# Reshaping a minibinder against a thioredoxin-dependent peroxiredoxin

The binder covers a largely hydrophobic surface of a thioredoxin-dependent peroxiredoxin, where helices and neighboring loops present leucine, phenylalanine, methionine and proline side chains. Every structure and binding effect described here is computed, not measured.

Target sequence: MPQLSVGDDAPSIVLPAVDGTDFDLSTFKGKRVILTFFRFDSCPFCNLRVHRLVKRWGEFPEDTVMVGIFDAKLSALKKRMKKHKVPFTLVADETYEHFLNNGVKKSFFRVMLAPLRAPLTFLETVVRGYIPLTLSIPKLSTLPVDILIDENGKIAEAHYCRDTVDHLPIERMVDFAKGN

Starting binder, 73 residues: SELLRRYERLYREFMRYKRRGDAEGQRRIIRAAFAKINPSMAEIVLENMSEEFAFAYIEIFLRNLVRALRRLN

The two are predicted to dock like this:
């Protein structure tokens, strides 16, 4: 499936959210949206990214719309993410349909590059107790994606990560949320 | 630091086993390197990589980790 490009229409996404609501991306036209395709719910680097976003949430405008999509059952995602007290929307794509439809790639070897490139970041996941609870190679192989969607529902940036730590800098997400 | 000394020792021991051609010793170091970090990582490396790639992977991991820990001091 094709990857998103700048100027494309935002994808159609309707998924159950951890807060018990049904999330529909189309209802956010008129607002800037930060959308991340994460990986499986117990992914150590994903949990570290969520932790860092929560820690720095005060830097974002109060009306920021941020959505994290996980390859997980809703109940598992809710359980896994409870400790973070996430102030933004988390949704579960149990069937992996939205990952496939939006060109999210899998690469076991590229995923394994992160501990080599960022060994201290890898150790931080251990110190924080973020332990993968699956040995499924297909689940372990998903590469994350950060998508910035403007007020007109158009893609402003589509960042397909090269490895599991290659997210957009949080500073860029903050700047985007502020209108820059 | 105690963490740096641990991983320096593991790296030296791994390189010793490598020089001897001791594959079992190298596998033991892979397990030791991840035992208190992420035990699933040892299994992923040993069960899902070729032996040659697994040994190269751990050598690079230990070297990069030791270098990074030295910079903290």
């Amino acid at each position: 499936m094709p990857q998103l490009s700048v100027g494309d229409d935002a994808p159609s996404i309707v998924l159950p959210a951890v807060d018990g609501t049904d999330f529909d991306l189309s209802t956010f036209k008129g607002k800037r949206v930060i959308l991340t395709f994460f990986r499986f719910d117990s992914c150590p680097f994903c949990n570290l990214r969520v932790h860092r976003l929560v820690k720095r949430w005060g830097e974002f405008p109060e009306d920021t719309v941020m959505v994290g999509i996980f390859d997980a059952k809703l109940s598992a995602l809710k359980k896994r993410m409870k400790k973070h007290k996430v102030p933004f929307t988390l949704v579960a794509d149990e069937t992996y349909e939205h990952f496939l439809n939006n060109g999210v790639k899998k690469s076991f070897f590229r995923v394994m590059l992160a501990p080599l490139r960022a060994p201290l970041t890898f150790l931080e996941t251990v110190v924080r107790g973020y332990i993968p609870l699956t040995l499924s190679i297909p689940k372990l192989s998903t590469l994350p994606v950060d998508i910035l969607i403007d007020e007109n529902g158009k893609i402003a940036e589509a960042h397909y990560c090269r490895d599991t730590v290659d997210h957009l800098p949080i500073e860029r997400m903050v700047d985007f949320a502020k209108g820059n | 630091s105690e963490l740096l000394r641990r991983y320096e020792r593991l790296y030296r021991e791994f390189m010793r086993y490598k020089r001897r051609g001791d594959a079992e010793g190298q596998r033991r170091i892979i397990r030791a390197a991840f035992a208190k970090i992420n035990p699933s990582m040892a299994e992923i490396v040993l069960e899902n990589m070729s032996e040659e790639f697994a040994f190269a992977y751990i050598e690079i991991f230990l070297r990069n980790l030791v270098r990074a820990l030295r910079r903290l001091n």

The binder's second helix and the following loop meet target Phe122, Leu123 and Val126. Its third helix reaches target Phe108, Met112 and Leu135, while its fourth runs along target Leu116 to Leu120. Below, replaced residues always belong to the binder, and each candidate is built from and compared with the best design so far.

## 1. E13R

Glu13, in the first helix, has no steady contact with the target. With E13R in the sequence, predicted affinity is about the same. Arginine makes no lasting contact either, so the charge reversal probably lies too far away to matter.

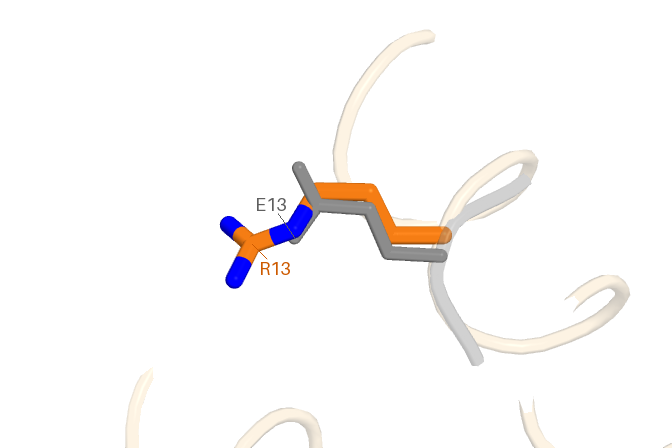
E13R, with no target residue near enough to draw; close-ups show old side chains in gray, new ones in orange and target residues in blue. Only one of the repeated predictions is pictured each time, with dashes for its possible hydrogen bonds; some don't hold up in repeat predictions, and the text doesn't count them.

## 2. K36D and N64Q

Loop residue Lys36 grazes target Val126, and Asn64, in the fourth helix, hydrogen-bonds to the backbone of target Leu116. The pair leaves the modelled interaction essentially as strong as before.

Asp36 still grazes Val126, while Gln64 only brushes target Leu116 and Pro119. Binder Ser40 gains packing on target Leu135, and binder Met41 and Ile44 lose some of theirs. The hydrogen bond appears dispensable, at least in this combination.

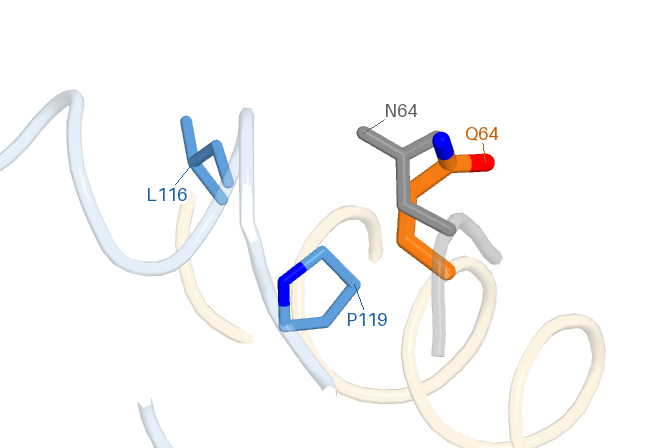
N64Q beside target Leu116 and Pro119.

## 3. F61Y and A68V

In the fourth helix, Phe61 rests against target Pro115, Leu116 and Phe122, and Ala68 against target Leu120. These replacements are predicted to make the binder bind worse. No reliable pose emerges. A buried hydroxyl or a bulkier, branched side chain could disturb the fit, but their effects cannot be separated.

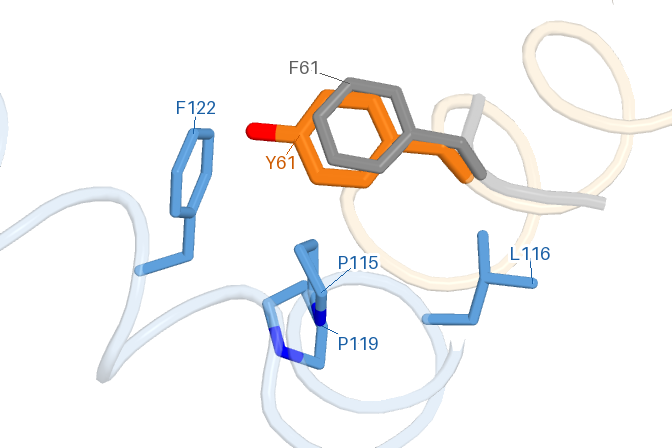
F61Y with target Pro115, Leu116, Pro119 and Phe122.

## 4. K36R and S40T

Lys36 lightly touches target Val126, as Ser40, in the third helix, does target Leu135. The computed bottom line is little change in binding. Arg36 finds no steady partner, and Thr40 packs on target Pro132, apparently too modest an addition to register.

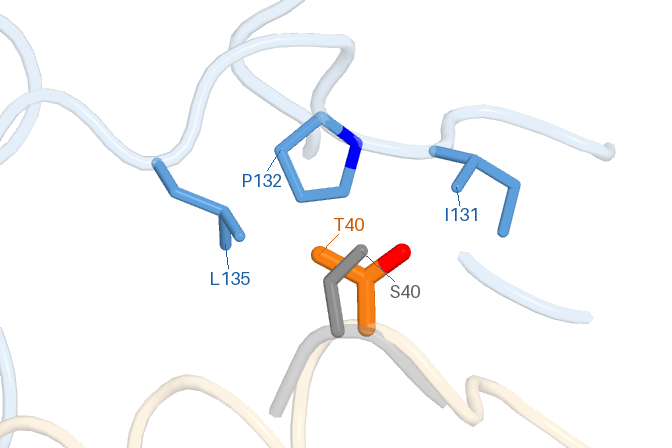
S40T near target Ile131, Pro132 and Leu135.

## 5. L3F and Y57F

Leu3, in the first helix, skims target Leu123. Tyr57, in the fourth, packs on target Met112 and Leu116 and hydrogen-bonds to the Met112 backbone. Once both become phenylalanine, expected affinity is lower.

The pose is uncertain. Phenylalanine lacks the hydroxyl that lets tyrosine's side chain form hydrogen bonds, a plausible cause, though L3F may contribute.

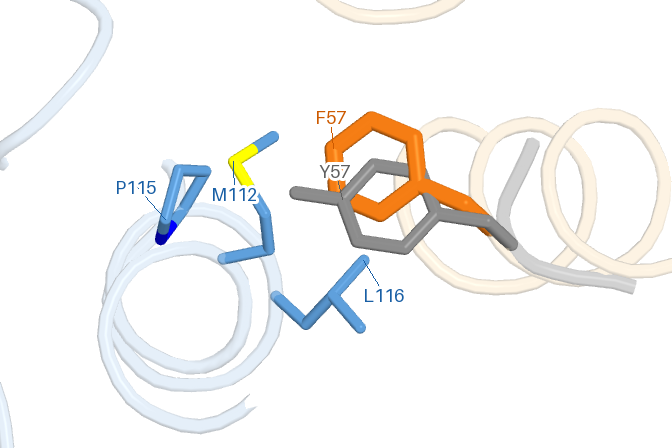
Y57F with target Met112, Pro115 and Leu116.

## 6. I37A

Ile37, in the loop before the third helix, lies against target Phe122, Leu123 and Val126. Trimming it to alanine strengthens the predicted interaction.

Ala37 retains only Val126, and binder Tyr7 now packs on target Leu123. A smaller side chain may let the binder settle more comfortably, despite touching less itself. This candidate becomes the best design so far.

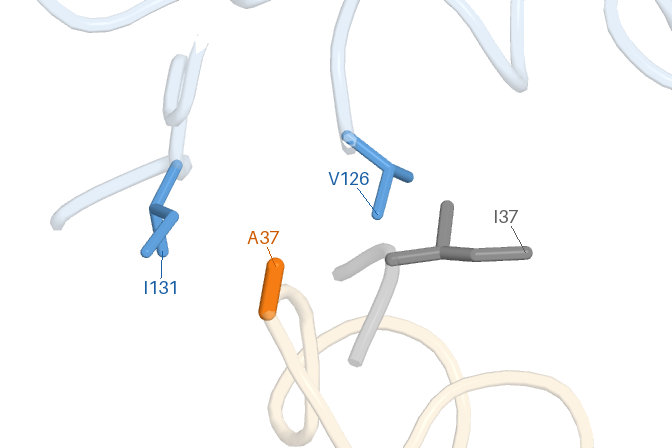
I37A near target Val126 and Ile131, with the old binder superimposed on the new pose.

## 7. M41I and I44N

In the third helix, Met41 contacts target Met112 and Phe122, while Ile44 nestles among target Phe108, Met112, Leu135 and Leu140. The candidate is modelled to bind far worse, and it has no dependable pose. Placing a polar amide among hydrophobic groups is probably costly, although branching at position 41 could also hurt.

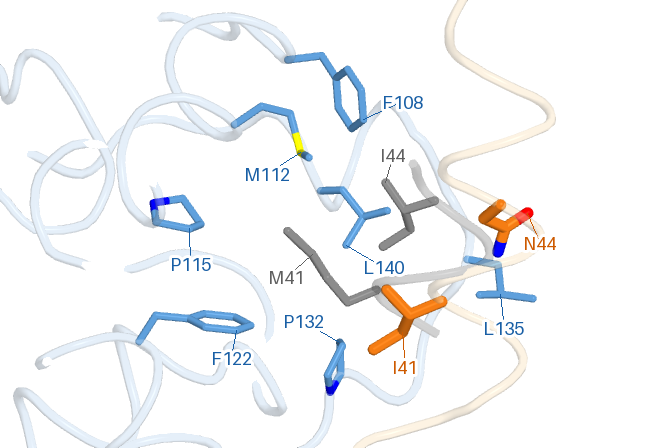
M41I and I44N with target Phe108, Met112, Pro115, Phe122, Pro132, Leu135 and Leu140.

## 8. N38A and S40W

Loop residue Asn38 brushes target Phe122, Val126, Ile131 and Pro132. Ser40 makes similarly faint contact with target Ile131, Pro132 and Leu135. The result is greatly improved predicted binding.

Ala38 packs on Val126, and Trp40 on target Pro44, Phe122 and Pro132. Binder Glu43 picks up Leu135, while binder Tyr7 leaves target Leu123. Tryptophan's broad face suits proline and aromatic rings and likely fills space that serine and threonine cannot, but neither replacement is tested alone. Both join I37A in the best design so far.

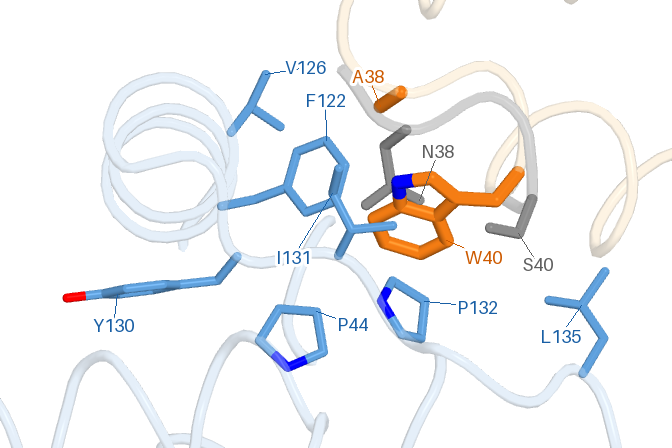
N38A and S40W with target Pro44, Phe122, Val126, Tyr130, Ile131, Pro132 and Leu135.

## 9. L3I and Y57M

Leu3 remains at the fringe of target Leu123, and Tyr57 keeps its hydrogen bond to target Met112 and its packing on Met112 and Leu116. With these replacements, computed affinity is much lower.

The complex cannot be modelled with confidence. Methionine offers neither ring nor hydroxyl, which fits a need for tyrosine, yet position 3 again changes alongside it.

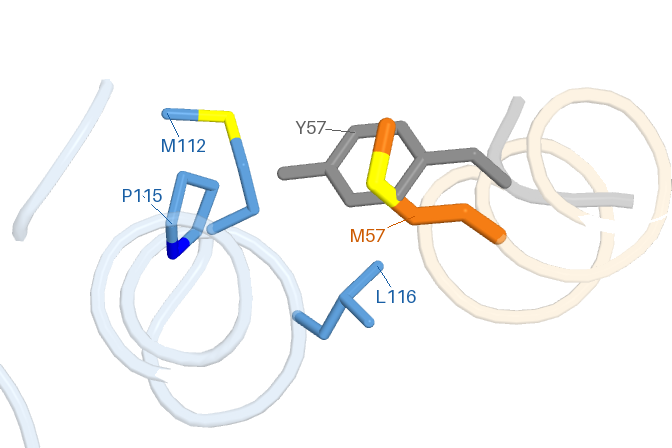
Y57M beside target Met112, Pro115 and Leu116.

## 10. N48L

Asn48, in the third helix, packs on target Phe108 and Ile137. N48L leaves the predicted interaction about where it was. Leucine keeps the same partners, while binder Ile44 loses target Leu140. Any benefit from a more hydrophobic side chain may be offset by that loss.

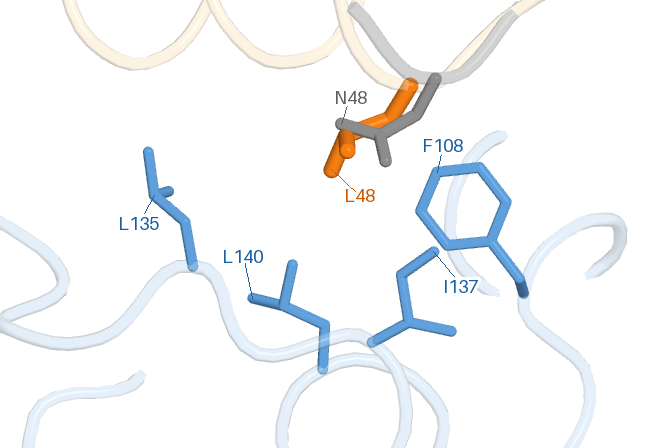
N48L with target Phe108, Leu135, Ile137 and Leu140.

## 11. M41F

Met41 now sits against target Met112, Pro115 and Phe122. With M41F, the binder is expected to bind much as before. The ring meets the same residues, suggesting that either large nonpolar side chain covers this spot adequately.

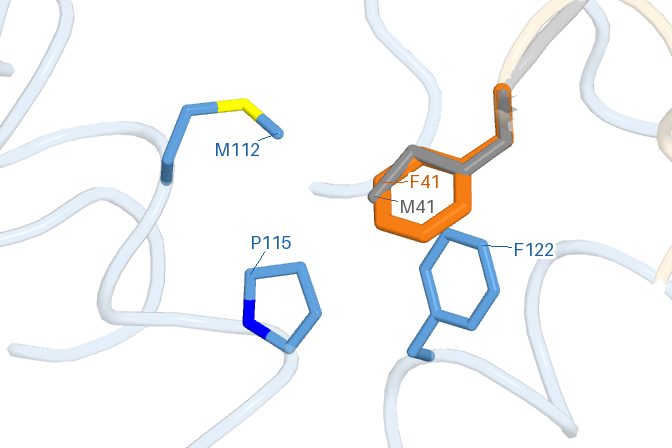
M41F against target Met112, Pro115 and Phe122.

## 12. N64I

Asn64 hydrogen-bonds to the backbone of target Leu116. The prediction for N64I is far poorer binding.

Ile64 packs on target Pro119 but cannot form that bond, and extra contacts at binder Ala37 and Phe61 do not compensate. Since glutamine is tolerated without the bond in candidate 2, the likelier problem is a branched, nonpolar group beside polar backbone atoms.

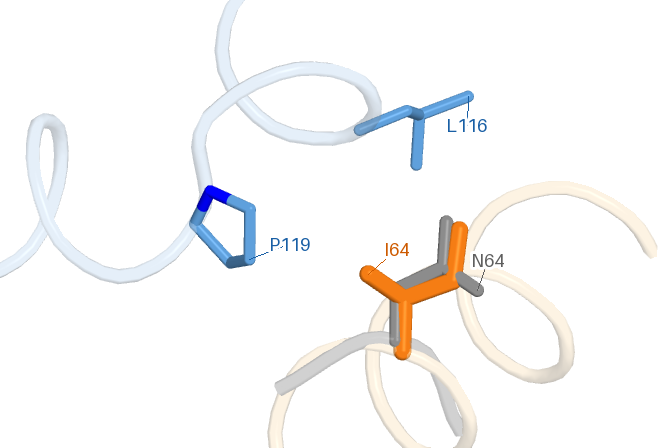
N64I next to target Leu116 and Pro119.

## 13. N64F and L69Y

Asn64 bonds to the target's Leu116 backbone, and Leu69, further along the fourth helix, leans on target Leu120. Once both are aromatic, predicted affinity drops sharply, and no trustworthy pose remains. This agrees with a polar preference at position 64, though Tyr69 might also crowd the interface.

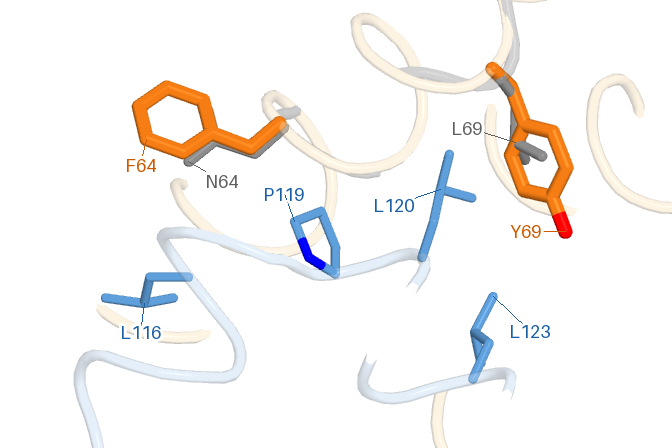
N64F and L69Y with target Leu116, Pro119, Leu120 and Leu123.

## 14. F34P

Phe34, in the second helix, packs on target Phe122. F34P weakens the modelled interaction. Proline makes no steady target contact, so the cost probably reflects lost aromatic packing, perhaps together with a distorted helix.

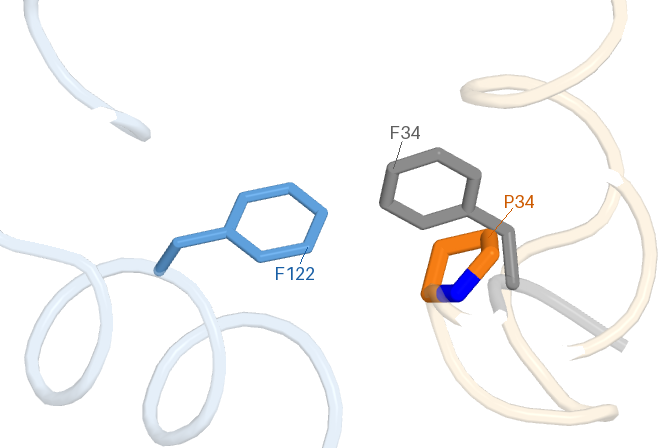
F34P near target Phe122.

## 15. L3A and I44G

Leu3 grazes target Leu123, while Ile44 fills the space among target Phe108, Met112, Leu135 and Leu140. Shrinking both is predicted to make binding far worse.

Ala3 has no steady contact, and Gly44 merely brushes Leu135. Binder Glu43 and Asn48 also lose their packing, although binder Ala37 gains target Val126. An emptied pocket and a less stable helix are the likely causes, but L3A cannot be excluded.

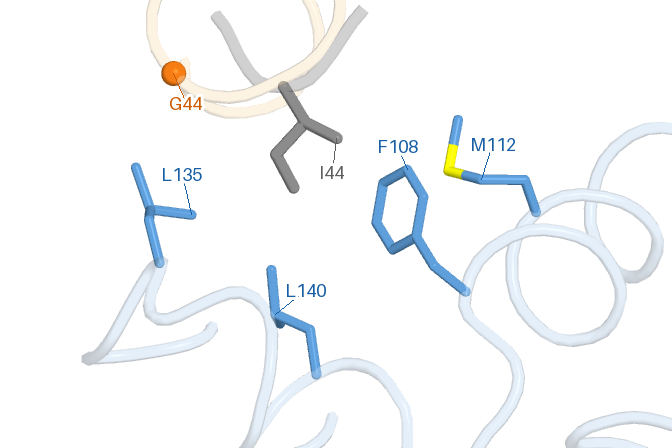
I44G amid target Phe108, Met112, Leu135 and Leu140.

## 16. F61M

Phe61 now lies against target Pro115, Pro119 and Phe122. For F61M, the computed result is much poorer binding.

Met61 packs on target Leu116 instead. Binder Met41 loses Pro115, and binder Ala37 gains target Val126. Together with the earlier tyrosine candidate, this suggests that the site prefers a flat, wholly nonpolar ring.

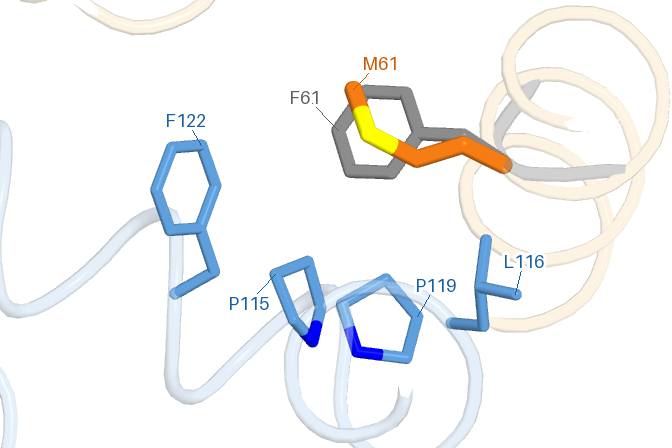
F61M with target Pro115, Leu116, Pro119 and Phe122.

## 17. F53G

Phe53, in the fourth helix, touches target Phe109 in the starting design but no longer has a steady partner. With F53G, expected affinity is roughly unchanged. Glycine has no stable contact either, while binder Phe61 adds target Leu116. The ring at position 53 apparently contributes little by this stage.

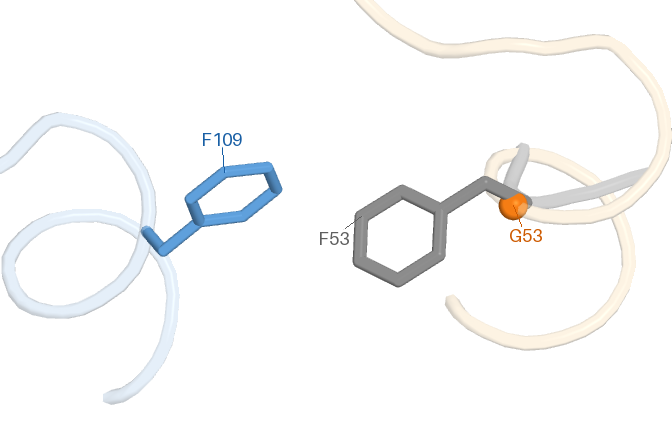
F53G near target Phe109.

## The resulting design

The best design overall is candidate 8, carrying I37A, N38A and S40W. It is predicted to bind far better than the starting binder, with a confidently modelled interface.

Final binder: SELLRRYERLYREFMRYKRRGDAEGQRRIIRAAFAKAAPWMAEIVLENMSEEFAFAYIEIFLRNLVRALRRLN

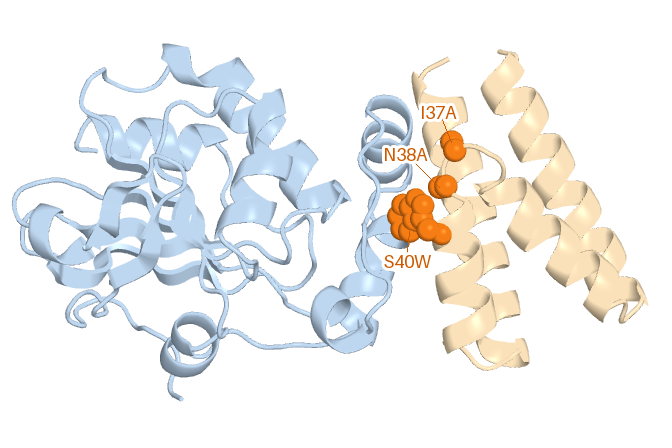
The final complex, with the target in pale blue, the binder in pale orange and side chains that differ from the start as orange spheres.

## What this target wants

The predictions favor hydrophobic side chains of the right shape. Binder Phe61 against target Pro115, Pro119 and Phe122, and binder Phe34 against Phe122, appear important. So do binder Ile44 in the pocket by target Phe108 and binder Tyr57 at the target's Met112 backbone, although their evidence comes only from paired replacements. Binder position 41 accepts methionine or phenylalanine, and the fourth helix's Leu65, Ala68, Leu69 and Leu72 cover target Pro119, Leu120 and Leu123.

The predicted gains come from a small residue at binder position 37, then alanine at 38 paired with tryptophan at 40, which reaches target Pro44, Phe122 and Pro132. Position 64 seems to need a polar amide, whereas positions 13, 36, 48 and 53 tolerate the changes tried.

The models argue against removing the rings at binder positions 34 and 61, losing the tyrosine at 57, making 44 polar or tiny, and putting a bulky hydrophobic residue at 64.